The starting design was a nanobody (VHH) directed at a colicin from Pseudomonadota. It sat with CDR1 and CDR2 against a target helix, CDR3 running between that helix and a neighbouring strand, and several framework residues touching the loop after the helix. All structures and binding effects described here were predicted by computer, not measured in a lab.

Target sequence: MKKLPDWLYIWIVKALLGEIYPSIRAIAVGFNAERTLILRYYLDREMEESDRESIDDVIANILANTSSNDEIKNVVDEVFFDLRSFKDLEPLDGFVYLRKEIK

Starting nanobody: QLQLVESGGGLVQAGGSMRLSCAASGTILKGYAGWHRQAPGKQRELVARIFRDSTYYDDSVKGRFTISRDNTKNTVYLQMNSLKVEDTAVYYCAAEQRVSGFGFGPVEVYWGQGTQVTVSS

Folding the sequences together gives this model.
């Protein structure tokens, strides 16, 4: 099983500081051999414009760490309204955020 | 497609000032824009970036360099004051831009070709 590089994991975690809000259930990340980063949000409600704005900030914070296109070629974001149990959510190469769910 | 052209580099005495410009064309800058530099024999490093109302500076330039954006000219600037010999490098403009496509479309980073800054003692 392929795992995120440690440097990328660190960049993503730092980029999420201040950008986690209650409606986010989970964030999964994929990173392929062509250096495309997939950033997938699972929300507990339909997407709103504020979600677009926050995801744009996260992407900008991630890409600001790059020195060239050799680290990350591009970023693709995906947003889903999904209330399924976490075990049923597609984790890609792993979750970088999981909301604590009670009930 | 976004294209970036840097200008304003050259030779300057230590302690002097210089302003770099990065003119964008093809599309309007919407994402992060910033300046990187590459000194001889070193890796390219981030110097400063700007996104909306937020700025970032590398510790080595904090207090001496100022990044700004003029949206009416689609241009990003780097004001460099109190220049040191250690600031000698090729300076590259970088900007991210969302490309149309699946979902929200991919975001890519675009780079200029660089402008030389040489600080003499």
């Amino acid at each position: 099983m392929k795992k995120l590089p440690d440097w990328l994991y660190i960049w993503i975690v730092k980029a999420l500081l201040g950008e986690i809000y209650p409606s986010i259930r989970a964030i999964a990340v994929g990173f392929n051999a062509e250096r495309t980063l997939i950033l997938r949000y699972y929300l507990d409600r339909e997407m709103e414009e504020s979600d677009r704005e926050s995801i744009d900030d996260v992407i900008a914070n991630i890409l600001a760490n790059t020195s060239s296109n050799d680290e990350i070629k591009n970023v693709v974001d995906e947003v889903f309204f999904d209330l399924r149990s976490f075990k049923d959510l597609e984790p890609l190469d792993g979750f970088v955020y999981l909301r604590k769910e009670i009930k | 497609q976004l294209q970036l052209v840097e200008s304003g580099g050259g030779l300057v005495q230590a302690g002097g000032s210089m302003r770099l410009s990065c003119a964008a064309s093809g599309t309007i800058l919407k994402g992060y824009a910033g300046w990187h530099r590459q000194a001889p024999g070193k890796q390219r490093e981030l110097v400063a970036r700007i996104f909306r109302d937020s700025t970032y500076y590398d510790d080595s330039v904090k207090g001496r360099f100022t990044i700004s954006r003029d949206n009416t000219k689609n241009t990003v600037y780097l004001q460099m004051n109190s220049l040191k010999v250690e600031d000698t490098a090729v300076y590259y403009c970088a900007a991210e831009q969302r490309v149309s496509g699946f979902g929200f479309g991919p975001v890519e980073v675009y780079w200029g070709q660089g402008t030389q800054v040489t600080v003499s003692s």

Numbering is sequential along each chain, not an antibody scheme. In the binder's CDR3, Val107 paired its backbone with target Val75 and rested its side chain on target Ile59 and Leu63. Binder Tyr32 covered target Ala60 and Ala64, while binder Arg52 and Arg98 formed salt bridges to target aspartates.

For the first variant, F104P+G105R, predicted affinity fell far below that of the start. Binder Phe104 had lain against target Arg52, and Gly105 had grazed target Val75 and Asp77. The variant could not be placed reliably on the target. Adding a proline and losing a glycine may have reshaped CDR3, but the two effects could not be separated.

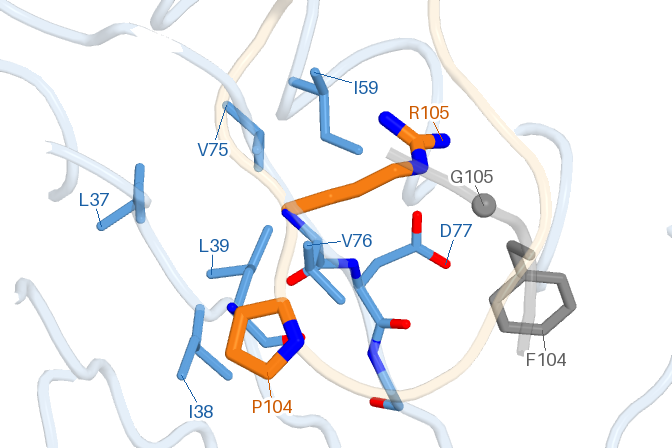
F104P+G105R laid onto the starting pose near target Val75, Val76 and Asp77, with old side chains gray, new ones orange and target residues blue. In every panel, a dashed line is a polar contact in that particular model; the text counts only contacts that most of the models share.

E108D probably left the binder holding the target far less tightly, going by the prediction. Glu108 had rested against target Asn74, and with aspartate no dependable pose emerged. The charge was unchanged, so the shorter reach was a possible cause.

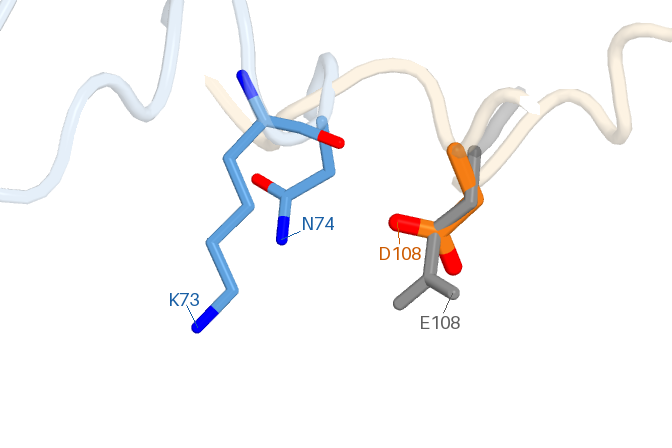
E108D laid onto the starting pose, beside target Lys73 and Asn74.

Modelled binding after R98Y was much worse than that of the start. Arg98 had formed salt bridges with target Asp56 and Asp77, despite sitting near the positive target Arg52. The tyrosine variant had no convincing pose, suggesting that the attraction to those acids outweighed the repulsion.

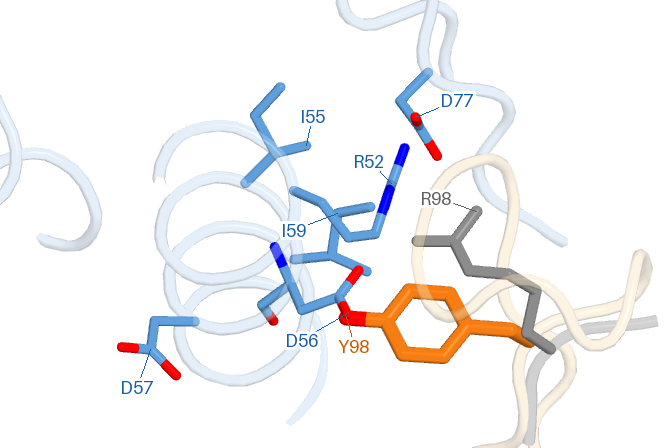
R98Y laid onto the starting pose, among target Arg52, Asp56 and Asp77.

It seemed that F51H left predicted affinity higher, and it became the current lead. Phe51 in CDR2 had lain against target Asp57 and Ala60. Histidine kept both contacts and added a hydrogen bond to Asp57, while binder Arg52 gained one to the backbone of target Glu53. A ring that can donate a hydrogen bond likely suited the carboxylate better than a nonpolar one.

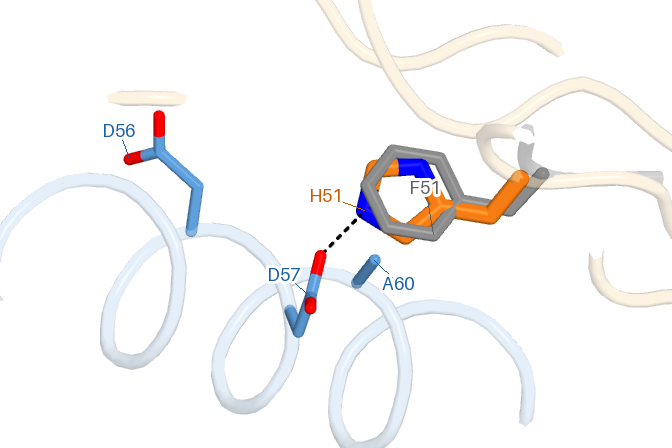
F51H with target Asp56, Asp57 and Ala60.

For the F104W+E108D variant, computed affinity dropped sharply relative to the current lead. Phe104 had no stable target contact in that lead, and Glu108 still touched target Asn74. The variant lacked a trustworthy pose, but since E108D had already done that alone, this said little about tryptophan.

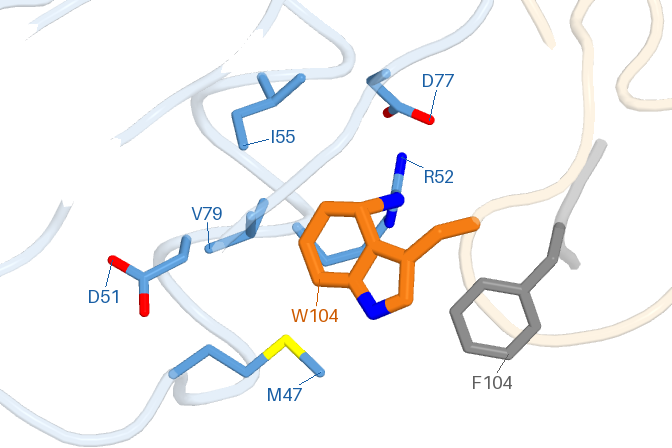
F104W from the double variant, with target Met47, Arg52, Asp77 and Val79.

V107T was predicted to leave the binder much more loosely bound. Valine had contacted target Ile59 and Leu63 and paired with the Val75 backbone, whereas the threonine variant could not be positioned with confidence. A hydroxyl beside hydrophobic residues may have been costly with the loop as it then stood.

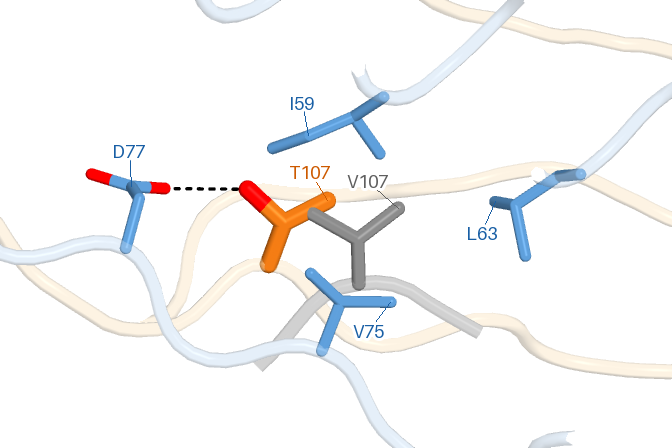
V107T with target Ile59, Leu63 and Val75.

Predicted binding after E108D, now alone on the His51 background, was far worse than that of the current lead. Again, shortening the side chain that met target Asn74 left no reliable complex to inspect.

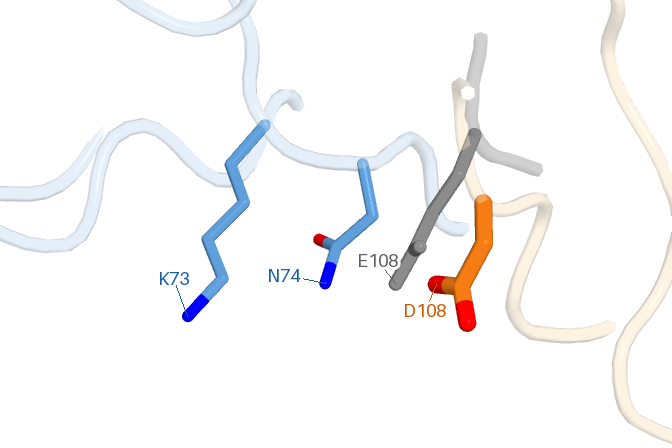
E108D beside target Lys73 and Asn74.

P106V+V107T appeared to leave computed affinity higher, and both mutations joined F51H in the current lead. Pro106 had rested on target Asn74 and Val76, while valine only brushed the strand. Thr107 kept the old contacts with target Ile59, Leu63 and Val75. Further along, binder Gly103 and Gly105 gained backbone hydrogen bonds to the backbones of target Val79 and Asp77. Binder Arg98 settled against target Asp56 but lost its Asp77 salt bridge, and binder Glu96 came off target Ala60.

Since V107T alone had done badly on the same background, the change at 106 evidently made the difference. Proline restricts the backbone and lacks an amide hydrogen, so replacing it plausibly let CDR3 pair along more of the target strand.

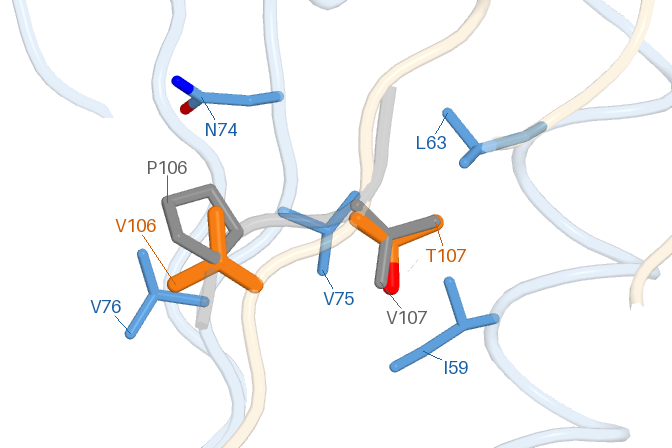
P106V+V107T with target Ile59, Leu63, Asn74, Val75 and Val76.

For the G103W+T107Q variant, modelled affinity fell steeply. Trp103 kept the backbone bond to target Val79 and reached target Met47, while Gln107 held on to target Ile59 and Val75 but lost Leu63. Binder Arg98 regained its salt bridge to target Asp77, and binder Val106 met target Val76. A long polar glutamine may have fitted the hydrophobic patch poorly, or the loop may have needed its glycine.

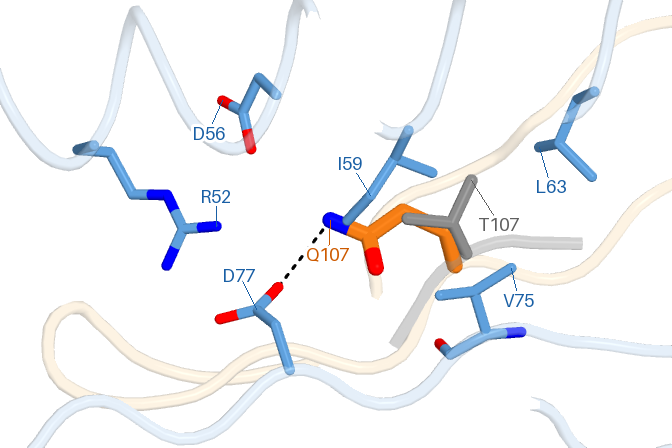
T107Q from the double variant, with target Ile59, Leu63 and Val75.

F104W on its own probably tightened binding, according to the prediction, and was carried into the current lead. Phe104 had by then been touching target Val76, whereas Trp104 made a hydrogen bond from its backbone to target Arg52. The benefit may therefore have come from how the loop sat, as no side-chain contact explained it.

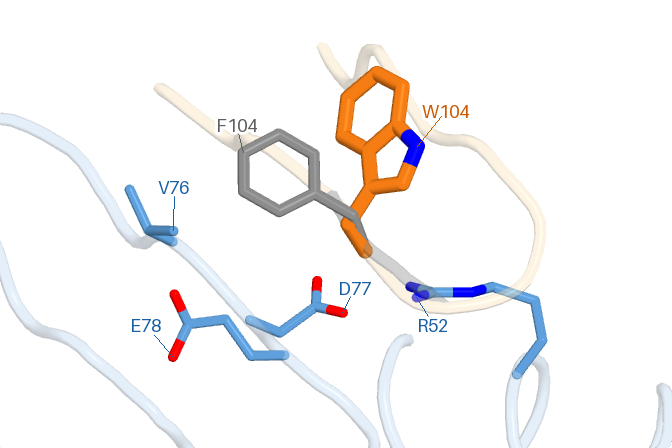
F104W with target Arg52, Val76, Asp77 and Glu78.

Computed binding after E108D on this new background was worse than that of the current lead. Glu108 now had a salt bridge to target Lys73 as well as its Asn74 contact. Aspartate made only a hydrogen bond to Asn74, and binder Thr107 lost target Leu63. The shorter acid apparently could not reach the lysine.

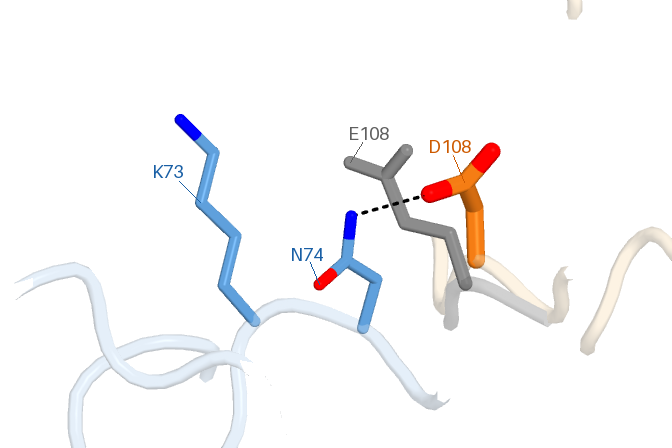
E108D with target Lys73 and Asn74.

F102Y seemed to leave predicted affinity about where it was, so it was not kept. Tyrosine preserved phenylalanine's contact with target Met47 and added hydrogen bonds to target Glu46 and the Met47 backbone. Those may have done little more than replace bonds to water.

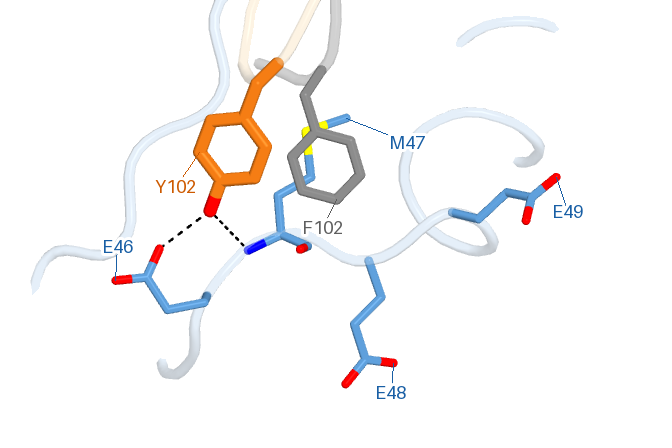
F102Y with target Glu46, Met47, Glu48 and Glu49.

For the S100Y+E108D variant, expected affinity fell. Ser100 had hardly reached target Arg52, while tyrosine lay against target Arg52 and Asp56 and hydrogen-bonded to the latter. Asp108, however, lost the salt bridge to target Lys73. Elsewhere, hydrogen bonds to target Asn61 and Asn69 appeared, but binder Phe102 and Thr107 came off target Met47 and Leu63. Whatever tyrosine offered, it did not rescue E108D.

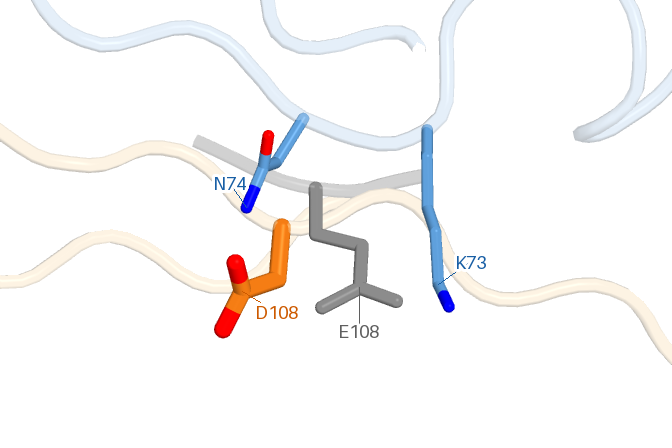
E108D from the double variant, with target Lys73 and Asn74.

G105Y most likely left the binder far less tightly bound, as modelled. Glycine had made two hydrogen bonds from its backbone to target Asp77, and tyrosine kept only the one to the target's backbone. Binder Arg98 also lost contacts with target Asp56 and ended up near the positive target Arg52, while binder Arg49 left target Ala64. There was presumably too little room for a ring.

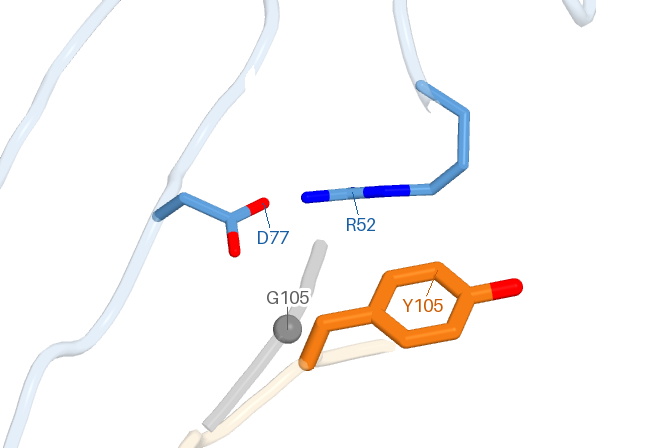
G105Y with target Arg52 and Asp77.

Predicted binding after S100Q was on par with that of the current lead, which stayed unchanged. Like serine, glutamine only skimmed the surface around target Arg52. A new hydrogen bond from binder Arg49 to target Asn61 brought no evident gain.

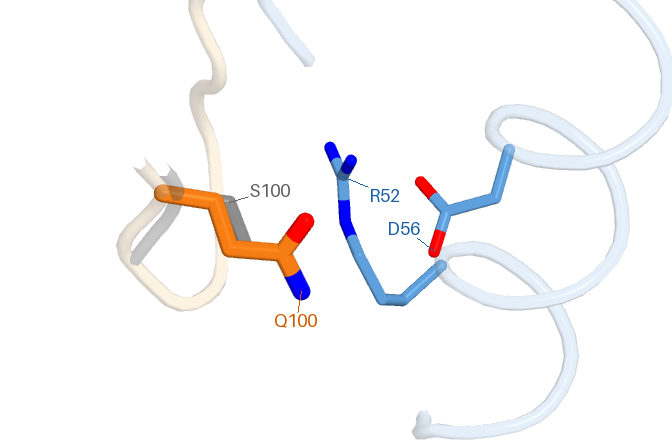
S100Q with target Arg52 and Asp56.

The reversion T107V appeared to leave computed affinity much lower. Valine kept target Ile59 and the Val75 backbone bond but lost Leu63. Binder Arg98 regained target Asp77, yet lost its bond to the Asp56 backbone and sat near target Arg52, and binder Val109 lost its bond to target Asn69. Valine had been preferred in the earlier loop containing Pro106, so the choice at 107 seemed to depend on loop geometry more than on hydrophobicity.

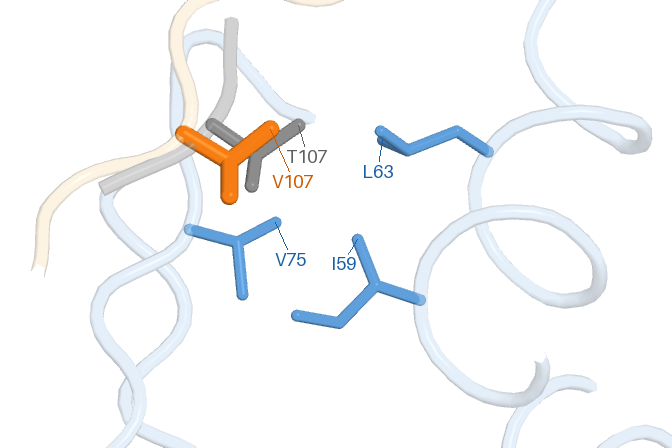
T107V with target Ile59, Leu63 and Val75.

For the E96A+G105S variant, predicted affinity declined. Ala96 gave up glutamate's contact with target Ala60. Ser105 kept both backbone bonds to target Asp77 and added hydrogen bonds to target Arg52 and Asp77. Some new packing appeared along the helix, but binder Phe102 and Thr107 lost target Met47 and Leu63, and binder Arg98 lost its bond to the target Asp56 backbone. Either mutation could have been responsible.

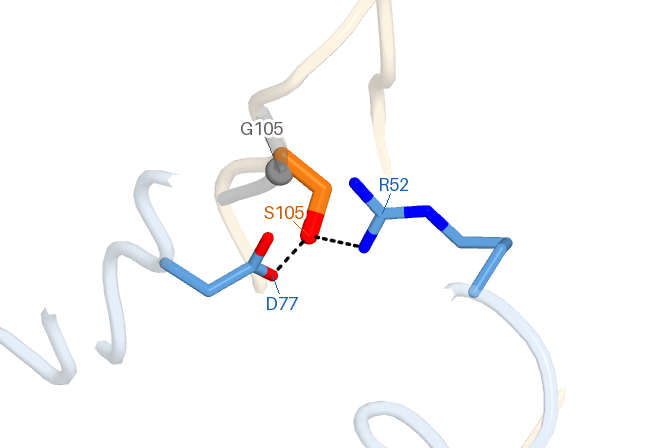
G105S from the double variant, with target Arg52 and Asp77.

The best design overall was F51H+F104W+P106V+V107T, which had a confidently modelled interface and was predicted to bind far better than the start.

Final nanobody: QLQLVESGGGLVQAGGSMRLSCAASGTILKGYAGWHRQAPGKQRELVARIHRDSTYYDDSVKGRFTISRDNTKNTVYLQMNSLKVEDTAVYYCAAEQRVSGFGWGVTEVYWGQGTQVTVSS

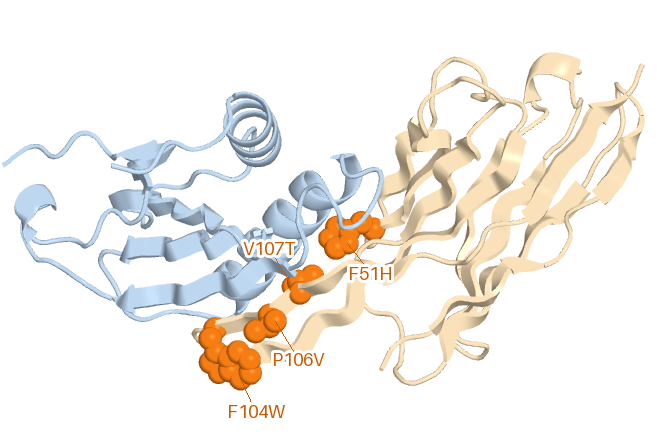
The final complex, with the target pale blue, the binder pale orange and the side chains changed by F51H+F104W+P106V+V107T as orange spheres.

Against this target, the predictions favored a CDR3 that paired with the exposed strand, using the backbones of binder Gly103, Gly105 and Thr107 opposite target Val79, Asp77 and Val75. That went with valine at 106 and threonine at 107, taken together, over target Ile59 and Leu63, plus tryptophan at 104. The acidic part of the helix was best met by a hydrogen-bonding histidine at binder position 51, alongside binder Arg52 and Arg98. Position 108 called for glutamate, long enough to reach target Lys73. Either phenylalanine or tyrosine served at 102 against target Met47, and either serine or glutamine at 100.

The predictions argued against shortening Glu108, trading Arg98 for tyrosine, placing a bulky residue at 105, or changing 107 without regard to its neighbours. Extra hydrogen bonds did not compensate in variants that also lost their packing on target Met47 and Leu63.